# Editing a minibinder against a GNAT-family acetyltransferase

The starting design is a 90-residue minibinder that lays two helices and their connecting loop against a largely helical face of a GNAT-family acetyltransferase from Acidithiobacillaceae.

Target: MIEAYQADYQNADHRLSILELIDLYARDKMGQGSPLRREVCERLVDDLMRRPWIRIYFAANKQEMIGIAVCMEGFSTFNSAPLANIHDVYVKPGFRRQGVAHKLFAFIEHHARGMGFCKLTLEVLEGNLPAQETYRKMGFEPYTINDDAGVAQFWQKHLT

Starting binder: GEVVVVRFEFDERGQPVALDPSPASGAEARSADAQRLSRSFLDRLERFVERHFDSAEEVVRFLAALFSVPPVRFTRDDADFFARIIRRAQ

A model of the two together, with the target as the first chain:
């Protein structure tokens, strides 16, 4: 009995759940391998609340929050419509491979369609073949605009 | 239970002001307006605080951020819980 829904910042339990799940993700080897810094714990929820283009979704088993997705609203100029980038996905180890991510993504898709979004996007590591297979089954594919240019890459430049 | 007004505040030197909950008055006294915090939530909050913070200053700053709408109305028992976890961090 796993349910997915959007976090409610007016609910203190949801605010604490964000911190707990992001801290677990940060400690995870697929995260940063260390706990959230104290100053991040103090400001993260407030920073998220100030940014309405960021949406947080939970998966819950009964009354336990067991998964989280962090989505960022983007915009497709070619479609003149918003999109949702699923930036972070974390499921507690004891609940993995039980369809939790599917329930999160299904709810995110339903919510995005209701808001008139034109697509969902995500980034997945090239070496993470199990995640890639899961996403293909959900209907995701490598990002292309035209066949001649190949697939998009995700690049970064550090400013700090 | 009794509804009190709690402020998570700092003095001019940046030190936490000791919690001095005052009875809510008028419209503030209605218990339906107080946040009711479950035992499960309080246990999780206590564990999270113990794992991340080493000083009363950090704990008060965190609680202020977590309960972002001051003045925050709680039951007397929940206010006493906050005073207890802040005191442990000293």
């Amino acid at each position: 009995m796993i349910e997915a829904y959007q976090a409610d910042y007016q609910n203190a339990d949801h605010r604490l759940s964000i911190l707990e799940l992001i801290d677990l993700y940060a400690r995870d080897k697929m995260g940063q391998g260390s706990p959230l810094r104290r100053e991040v714990c103090e400001r993260l929820v407030d920073d998220l609340m100030r940014r309405p283009w960021i949406r947080i979704y939970f998966a819950a088993n009964k009354q336990e929050m067991i998964g989280i997705a962090v989505c960022m609203e983007g915009f497709s100029t070619f479609n003149s419509a918003p999109l949702a980038n699923i930036h972070d996905v974390y499921v507690k180890p004891g609940f993995r491979r039980q369809g939790v991510a599917h329930k999160l993504f299904a709810f995110i898709e339903h919510h995005a369609r209701g808001m008139g979004f034109c697509k969902l996007t995500l980034e997945v590591l090239e070496g993470n073949l199990p995640a890639q297979e899961t996403y293909r089954k959900m209907g995701f594919e490598p990002y292309t605009i035209n066949d001649d240019a190949g697939v998009a890459q995700f690049w970064q430049k550090h400013l700090t | 239970g009794e509804v009190v007004v709690v402020r998570f505040e700092f003095d001019e030197r940046g030190q936490p002001v000791a919690l001095d909950p005052s009875p809510a008055s008028g419209a503030e006294a209605r218990s339906a307006d107080a946040q009711r915090l479950s035992r499960s939530f309080l246990d999780r909050l206590e564990r999270f605080v113990e794992r991340h913070f080493d000083s009363a200053e950090e704990v008060v700053r965190f609680l202020a951020a977590l309960f972002s709408v001051p003045p925050v109305r709680f039951t007397r028992d929940d206010a006493d819980f906050f005073a207890r976890i802040i005191r442990r961090a000293q």

The binder's first helix covers target L16 and neighboring acidic residues, the loop meets target R38, and the second helix reaches target E42 and R15. All structures and outcomes here are computational predictions, not measurements. Each candidate is built from the running best and compared with it.

## L45E

Binder L45, in the first helix, packs against target L16. With glutamate there, predicted binding is greatly reduced. No reliable pose emerges, probably because a charge is costly to bury against leucine.

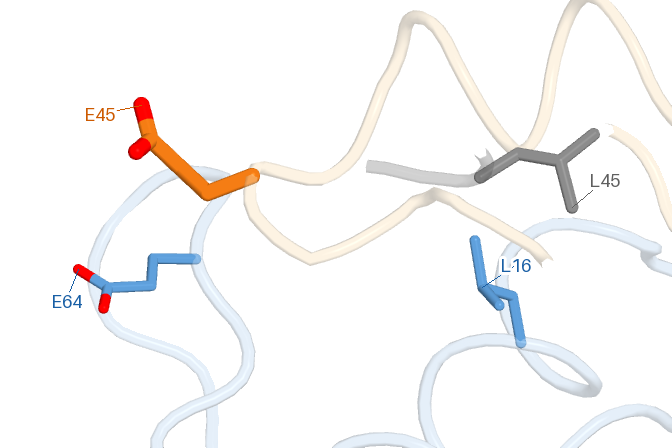
L45E overlaid on the earlier pose near target L16 and E64, with the old side chain gray, the new one orange and target residues blue. Each close-up shows one of several predicted models, with close polar atoms joined by dashes; the discussion ignores those that don't recur across predictions.

## F62N

In the second helix, binder F62 rests on target L19 and C41. Substituting asparagine makes the modelled interface deteriorate sharply. The binder cannot be placed with confidence, suggesting that this nonpolar patch needs more than a small polar amide.

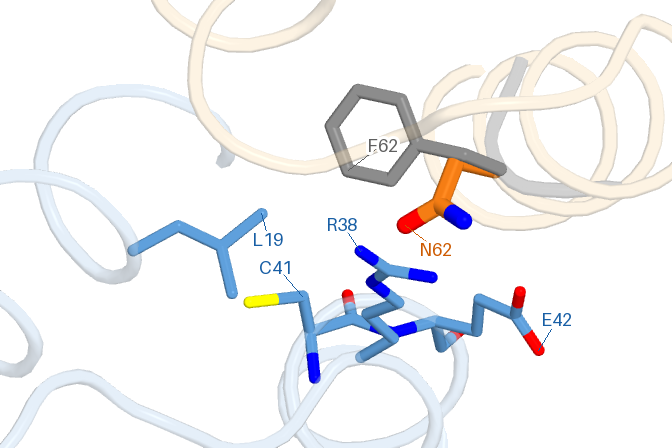
F62N overlaid on the earlier pose, with target L19, R38, C41 and E42.

## R61W

This edit replaces a second-helix arginine that lies against target E42 and forms a salt bridge with it. Predicted affinity decreases steeply. Tryptophan only grazes E42, and the lost charge pairing is the likely cause.

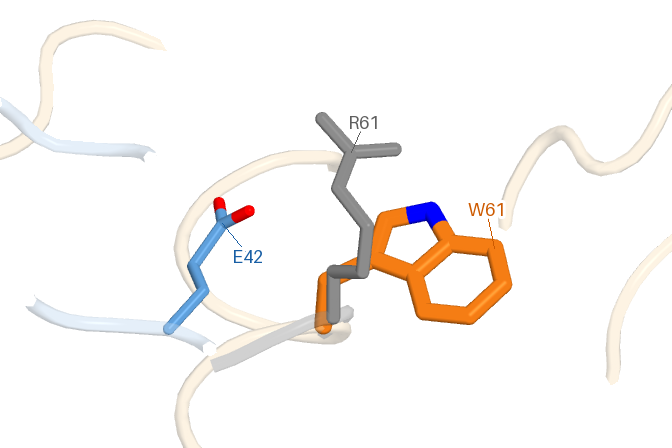
R61W beside target E42.

## F48M, F53Y and F62W

Binder F48, in the first helix, covers target L16, L19, E20 and C41; loop residue F53 leans on target R38; and F62 meets target L19 and C41. Replacing all three greatly reduces predicted binding. No dependable pose remains. The patch may be sensitive to shape, although no single edit can be blamed.

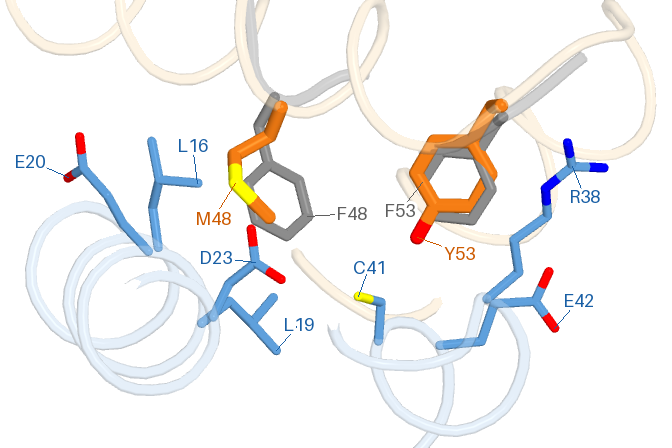
F48M and F53Y, with target residues including L16, L19, R38 and C41.

## R44K

From the first helix, binder R44 forms salt bridges with target D13 and E20, hydrogen-bonds to S17 and packs on L16 and E20. With lysine, predicted affinity decreases. The salt bridge to E20 disappears while the other contacts persist, so arginine's broader charged group seems better able to span both acids.

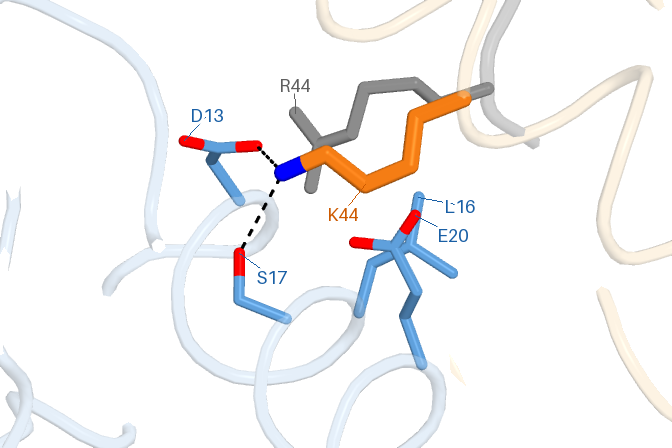
R44K with target D13, L16, S17 and E20.

## F53Q

Here binder F53, which lies against target R38, is edited alone. The modelled interface deteriorates. Glutamine still touches R38 and binder F48 gains contact with target D23, but R38 loses its backbone hydrogen bond with binder H52 and its salt bridge with binder D54. The ring may hold the loop and the arginine in register.

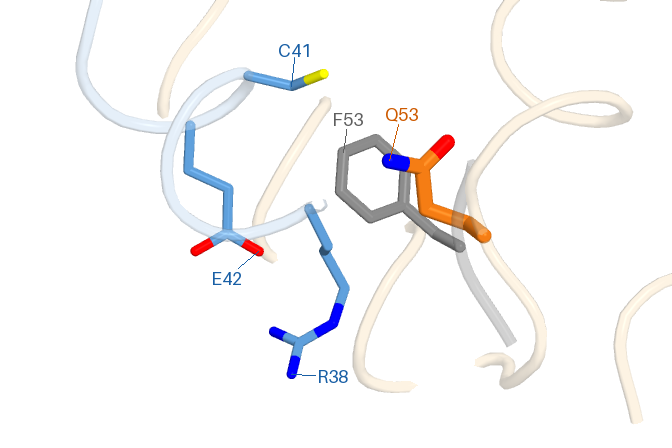
F53Q near target R38, C41 and E42.

## P70A

Binder P70, in the loop after the second helix, has no lasting contact with the target. Alanine improves predicted binding, and this candidate becomes the running best. A70 packs on target Q10, binder V69 reaches target R15, and binder Q35 hydrogen-bonds to target N11 and the backbone of A12. Meanwhile, binder L66 and F67 release target L16 and A12, respectively. A small residue without proline's constraint plausibly lets the loop settle closer.

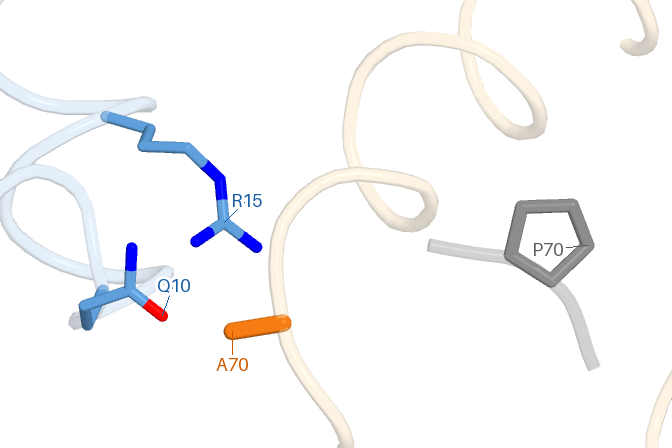
P70A with target Q10 and R15, the old binder overlaid on the new pose.

## Q35N, F41W and L66V

Binder loop residue Q35 engages target N11 and A12, F41 in the first helix packs on target A12, D13 and L16, and L66 in the second touches target R15. Together, these edits cause a large decrease in predicted affinity. N35 exchanges the N11 hydrogen bond for one to the Q10 backbone, and W41 adds one to the A12 backbone. V66 keeps the backbone hydrogen bond with R15 but stops packing there, while binder F48 leaves target L16. Lost packing may outweigh the new bonds, though the edits cannot be separated.

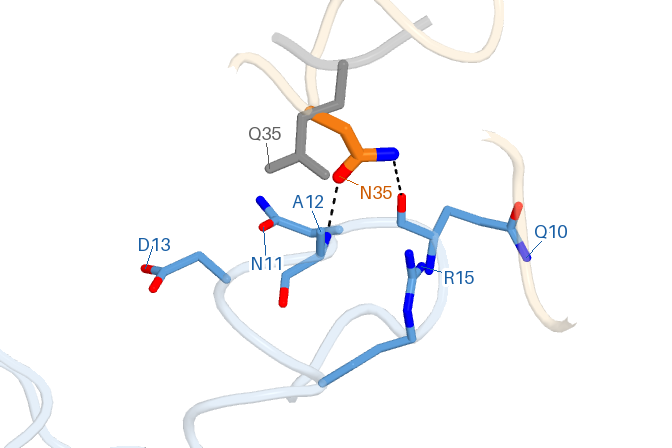
Q35N among target Q10, N11, A12, D13 and R15.

## A70W

The binder alanine touching target Q10 now becomes tryptophan. Predicted binding is reduced. W70 finds no stable partner, and the contacts revert toward the starting arrangement, losing the Q35 hydrogen bonds and V69's packing on target R15. As with proline, the loop seems unable to adopt the fit that alanine allows.

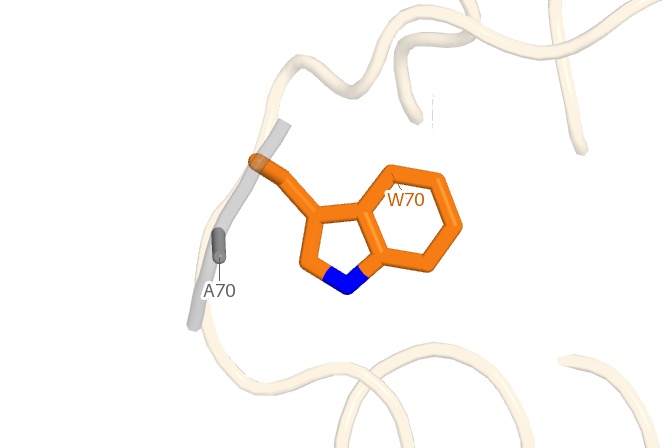
A70W, the old binder overlaid on the new pose, with no target residue close enough to draw.

## R39P

Binder R39 sits early in the first helix without consistent target contact. With proline, the modelled interface improves, and the edit joins P70A in the running best. P39 also stays clear of the target, so contacts do not explain the gain; proline might steady the start of the helix.

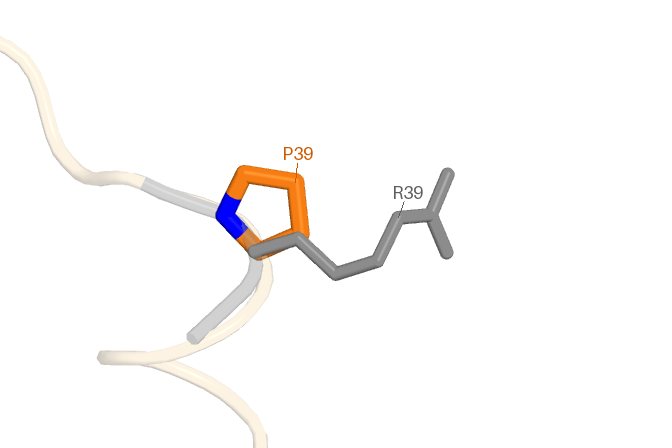
R39P, with no target residue near enough to show.

## S31A

This edit removes a hydroxyl from a binder loop position that has no regular target partner. Predicted affinity decreases. Alanine has no partner either, leaving the result unexplained by the interface.

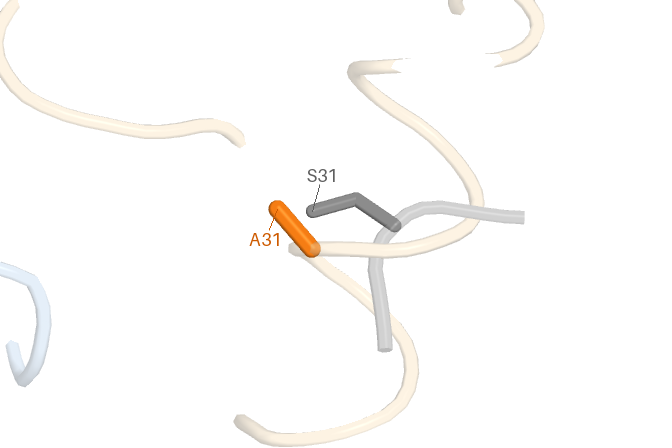
S31A, the old binder overlaid on the new pose, with no target residue within drawing range.

## P71K

Binder loop residue P71 makes no sustained target contact. With lysine, predicted binding is essentially unchanged, and the edit is not retained. K71 packs on target Q10 and forms a backbone-to-backbone hydrogen bond with it. Binder A65 gains a backbone hydrogen bond with target R15, and L66 and F67 regain their earlier packing. However, binder H52, V69 and A70 stop packing on target D23, R15 and Q10, respectively, so gains and losses may cancel.

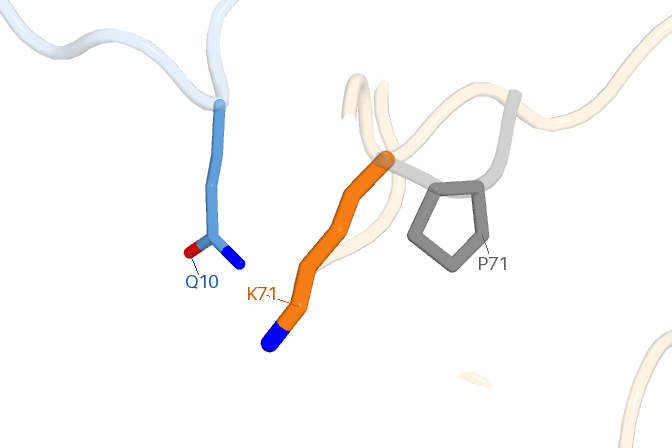
P71K beside target Q10.

## Q35L, R44N and H52W

Binder Q35 hydrogen-bonds to target N11 and A12, and R44 pairs with target D13 and E20. H52, ending the first helix, hydrogen-bonds to target D23, packs on D23 and C41, and has a backbone hydrogen bond with R38. With all three replaced, the modelled interface deteriorates severely. No convincing pose is found, perhaps because so much polar pairing is disturbed at once; the individual effects are unknown.

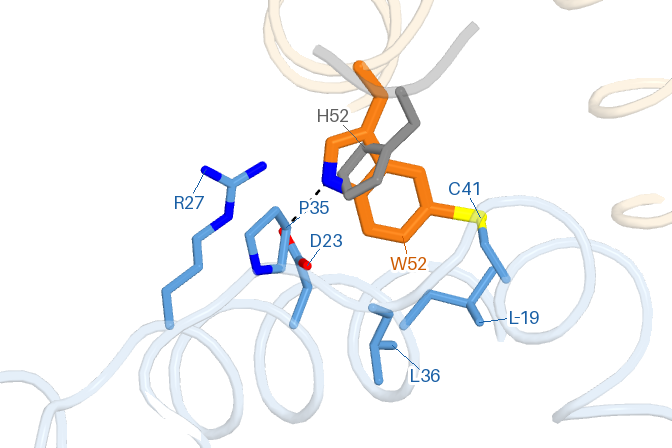
H52W with target residues including L19, D23, R27 and C41.

## A34G, V69A and P71K

Of these binder loop residues, A34 and P71 lack persistent target contacts, while V69 packs on target R15 and M49. Predicted affinity increases, and all three edits enter the running best. G34 remains out of contact, A69 keeps only M49, and K71 engages Q10 as before, while A70 leaves it. Binder A65, L66 and F67 again gain contacts with target R15, L16 and A12, respectively. Since P71K alone is neutral, the gain appears to need one or both accompanying edits, perhaps for extra room or flexibility.

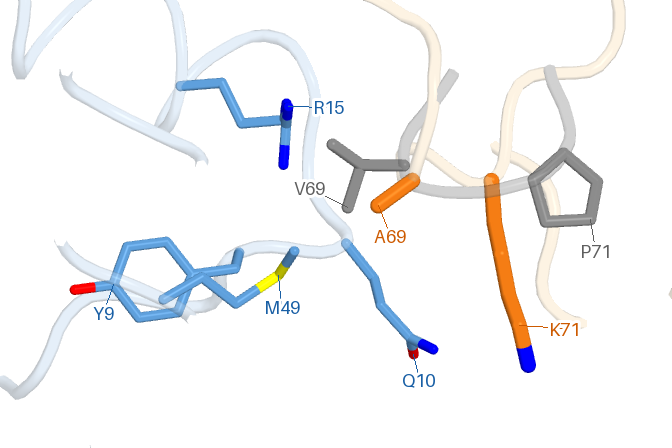
V69A and P71K with target Y9, Q10, R15 and M49.

## P21A

Binder P21 occupies a loop and has no steady hold on the target. Changing it to alanine reduces predicted binding. No new contact appears to explain this, though proline may help shape the binder's own fold.

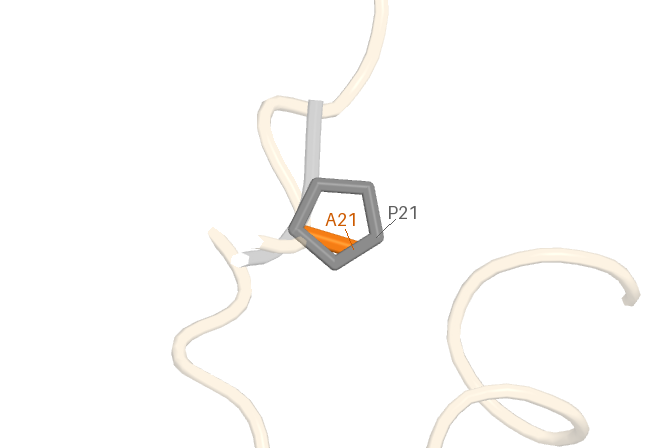
P21A, with no target residue close enough to appear.

## F10Y, S40D and R51G

Binder F10, in a loop, and S40, in the first helix, lack stable target contacts, while R51 in that helix sits near the like-charged target R27. The modelled interface deteriorates with these edits. Y10 and D40 gain no partners, and G51 only brushes R27. Any relief of repulsion may be outweighed by glycine weakening the helix, or by the other edits.

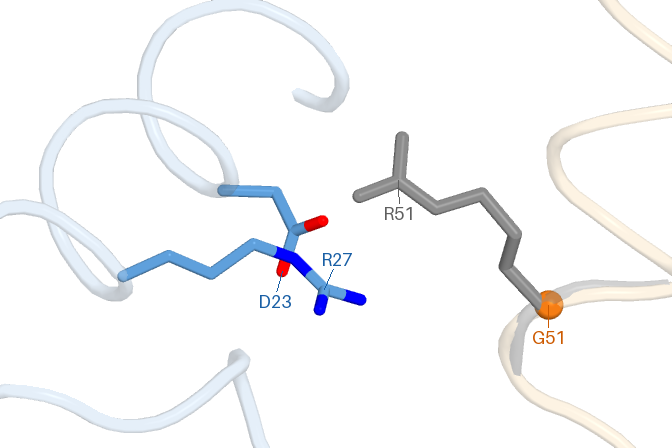
R51G near target D23 and R27.

## The resulting design

The best design overall carries A34G, R39P, V69A, P70A and P71K. Its predicted binding is greatly improved over the start, and its interface is modelled with confidence.

Final binder: GEVVVVRFEFDERGQPVALDPSPASGAEARSADGQRLSPSFLDRLERFVERHFDSAEEVVRFLAALFSAAKVRFTRDDADFFARIIRRAQ

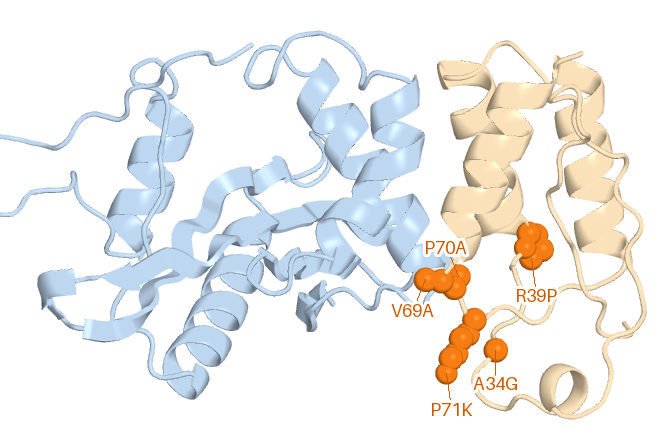
The final complex, with the target pale blue, the binder pale orange and side chains differing from the start as orange spheres.

## What the predictions favor

The predictions favor hydrophobic cover for target A12, L16, L19 and C41, supplied by binder F41, L45, F48, F62, L66 and F67. Complementary charges surround this patch: binder R44 spans target D13 and E20, R61 pairs with E42, and D54 and E58 meet R38, supported by the ring of F53. Binder Q35, H52 and S68 provide hydrogen bonds to target N11, D23 and D46, respectively.

Near target Q10, R15 and M49, the preferred binder loop has alanine at 70, with A69 and K71 favored in combination with G34. Away from the contacts, P21, S31 and P39 fare better than the alternatives tried. The predictions argue against polar replacements at binder positions 45, 53 and 62, lysine at 44, and tryptophan at 61 or 70.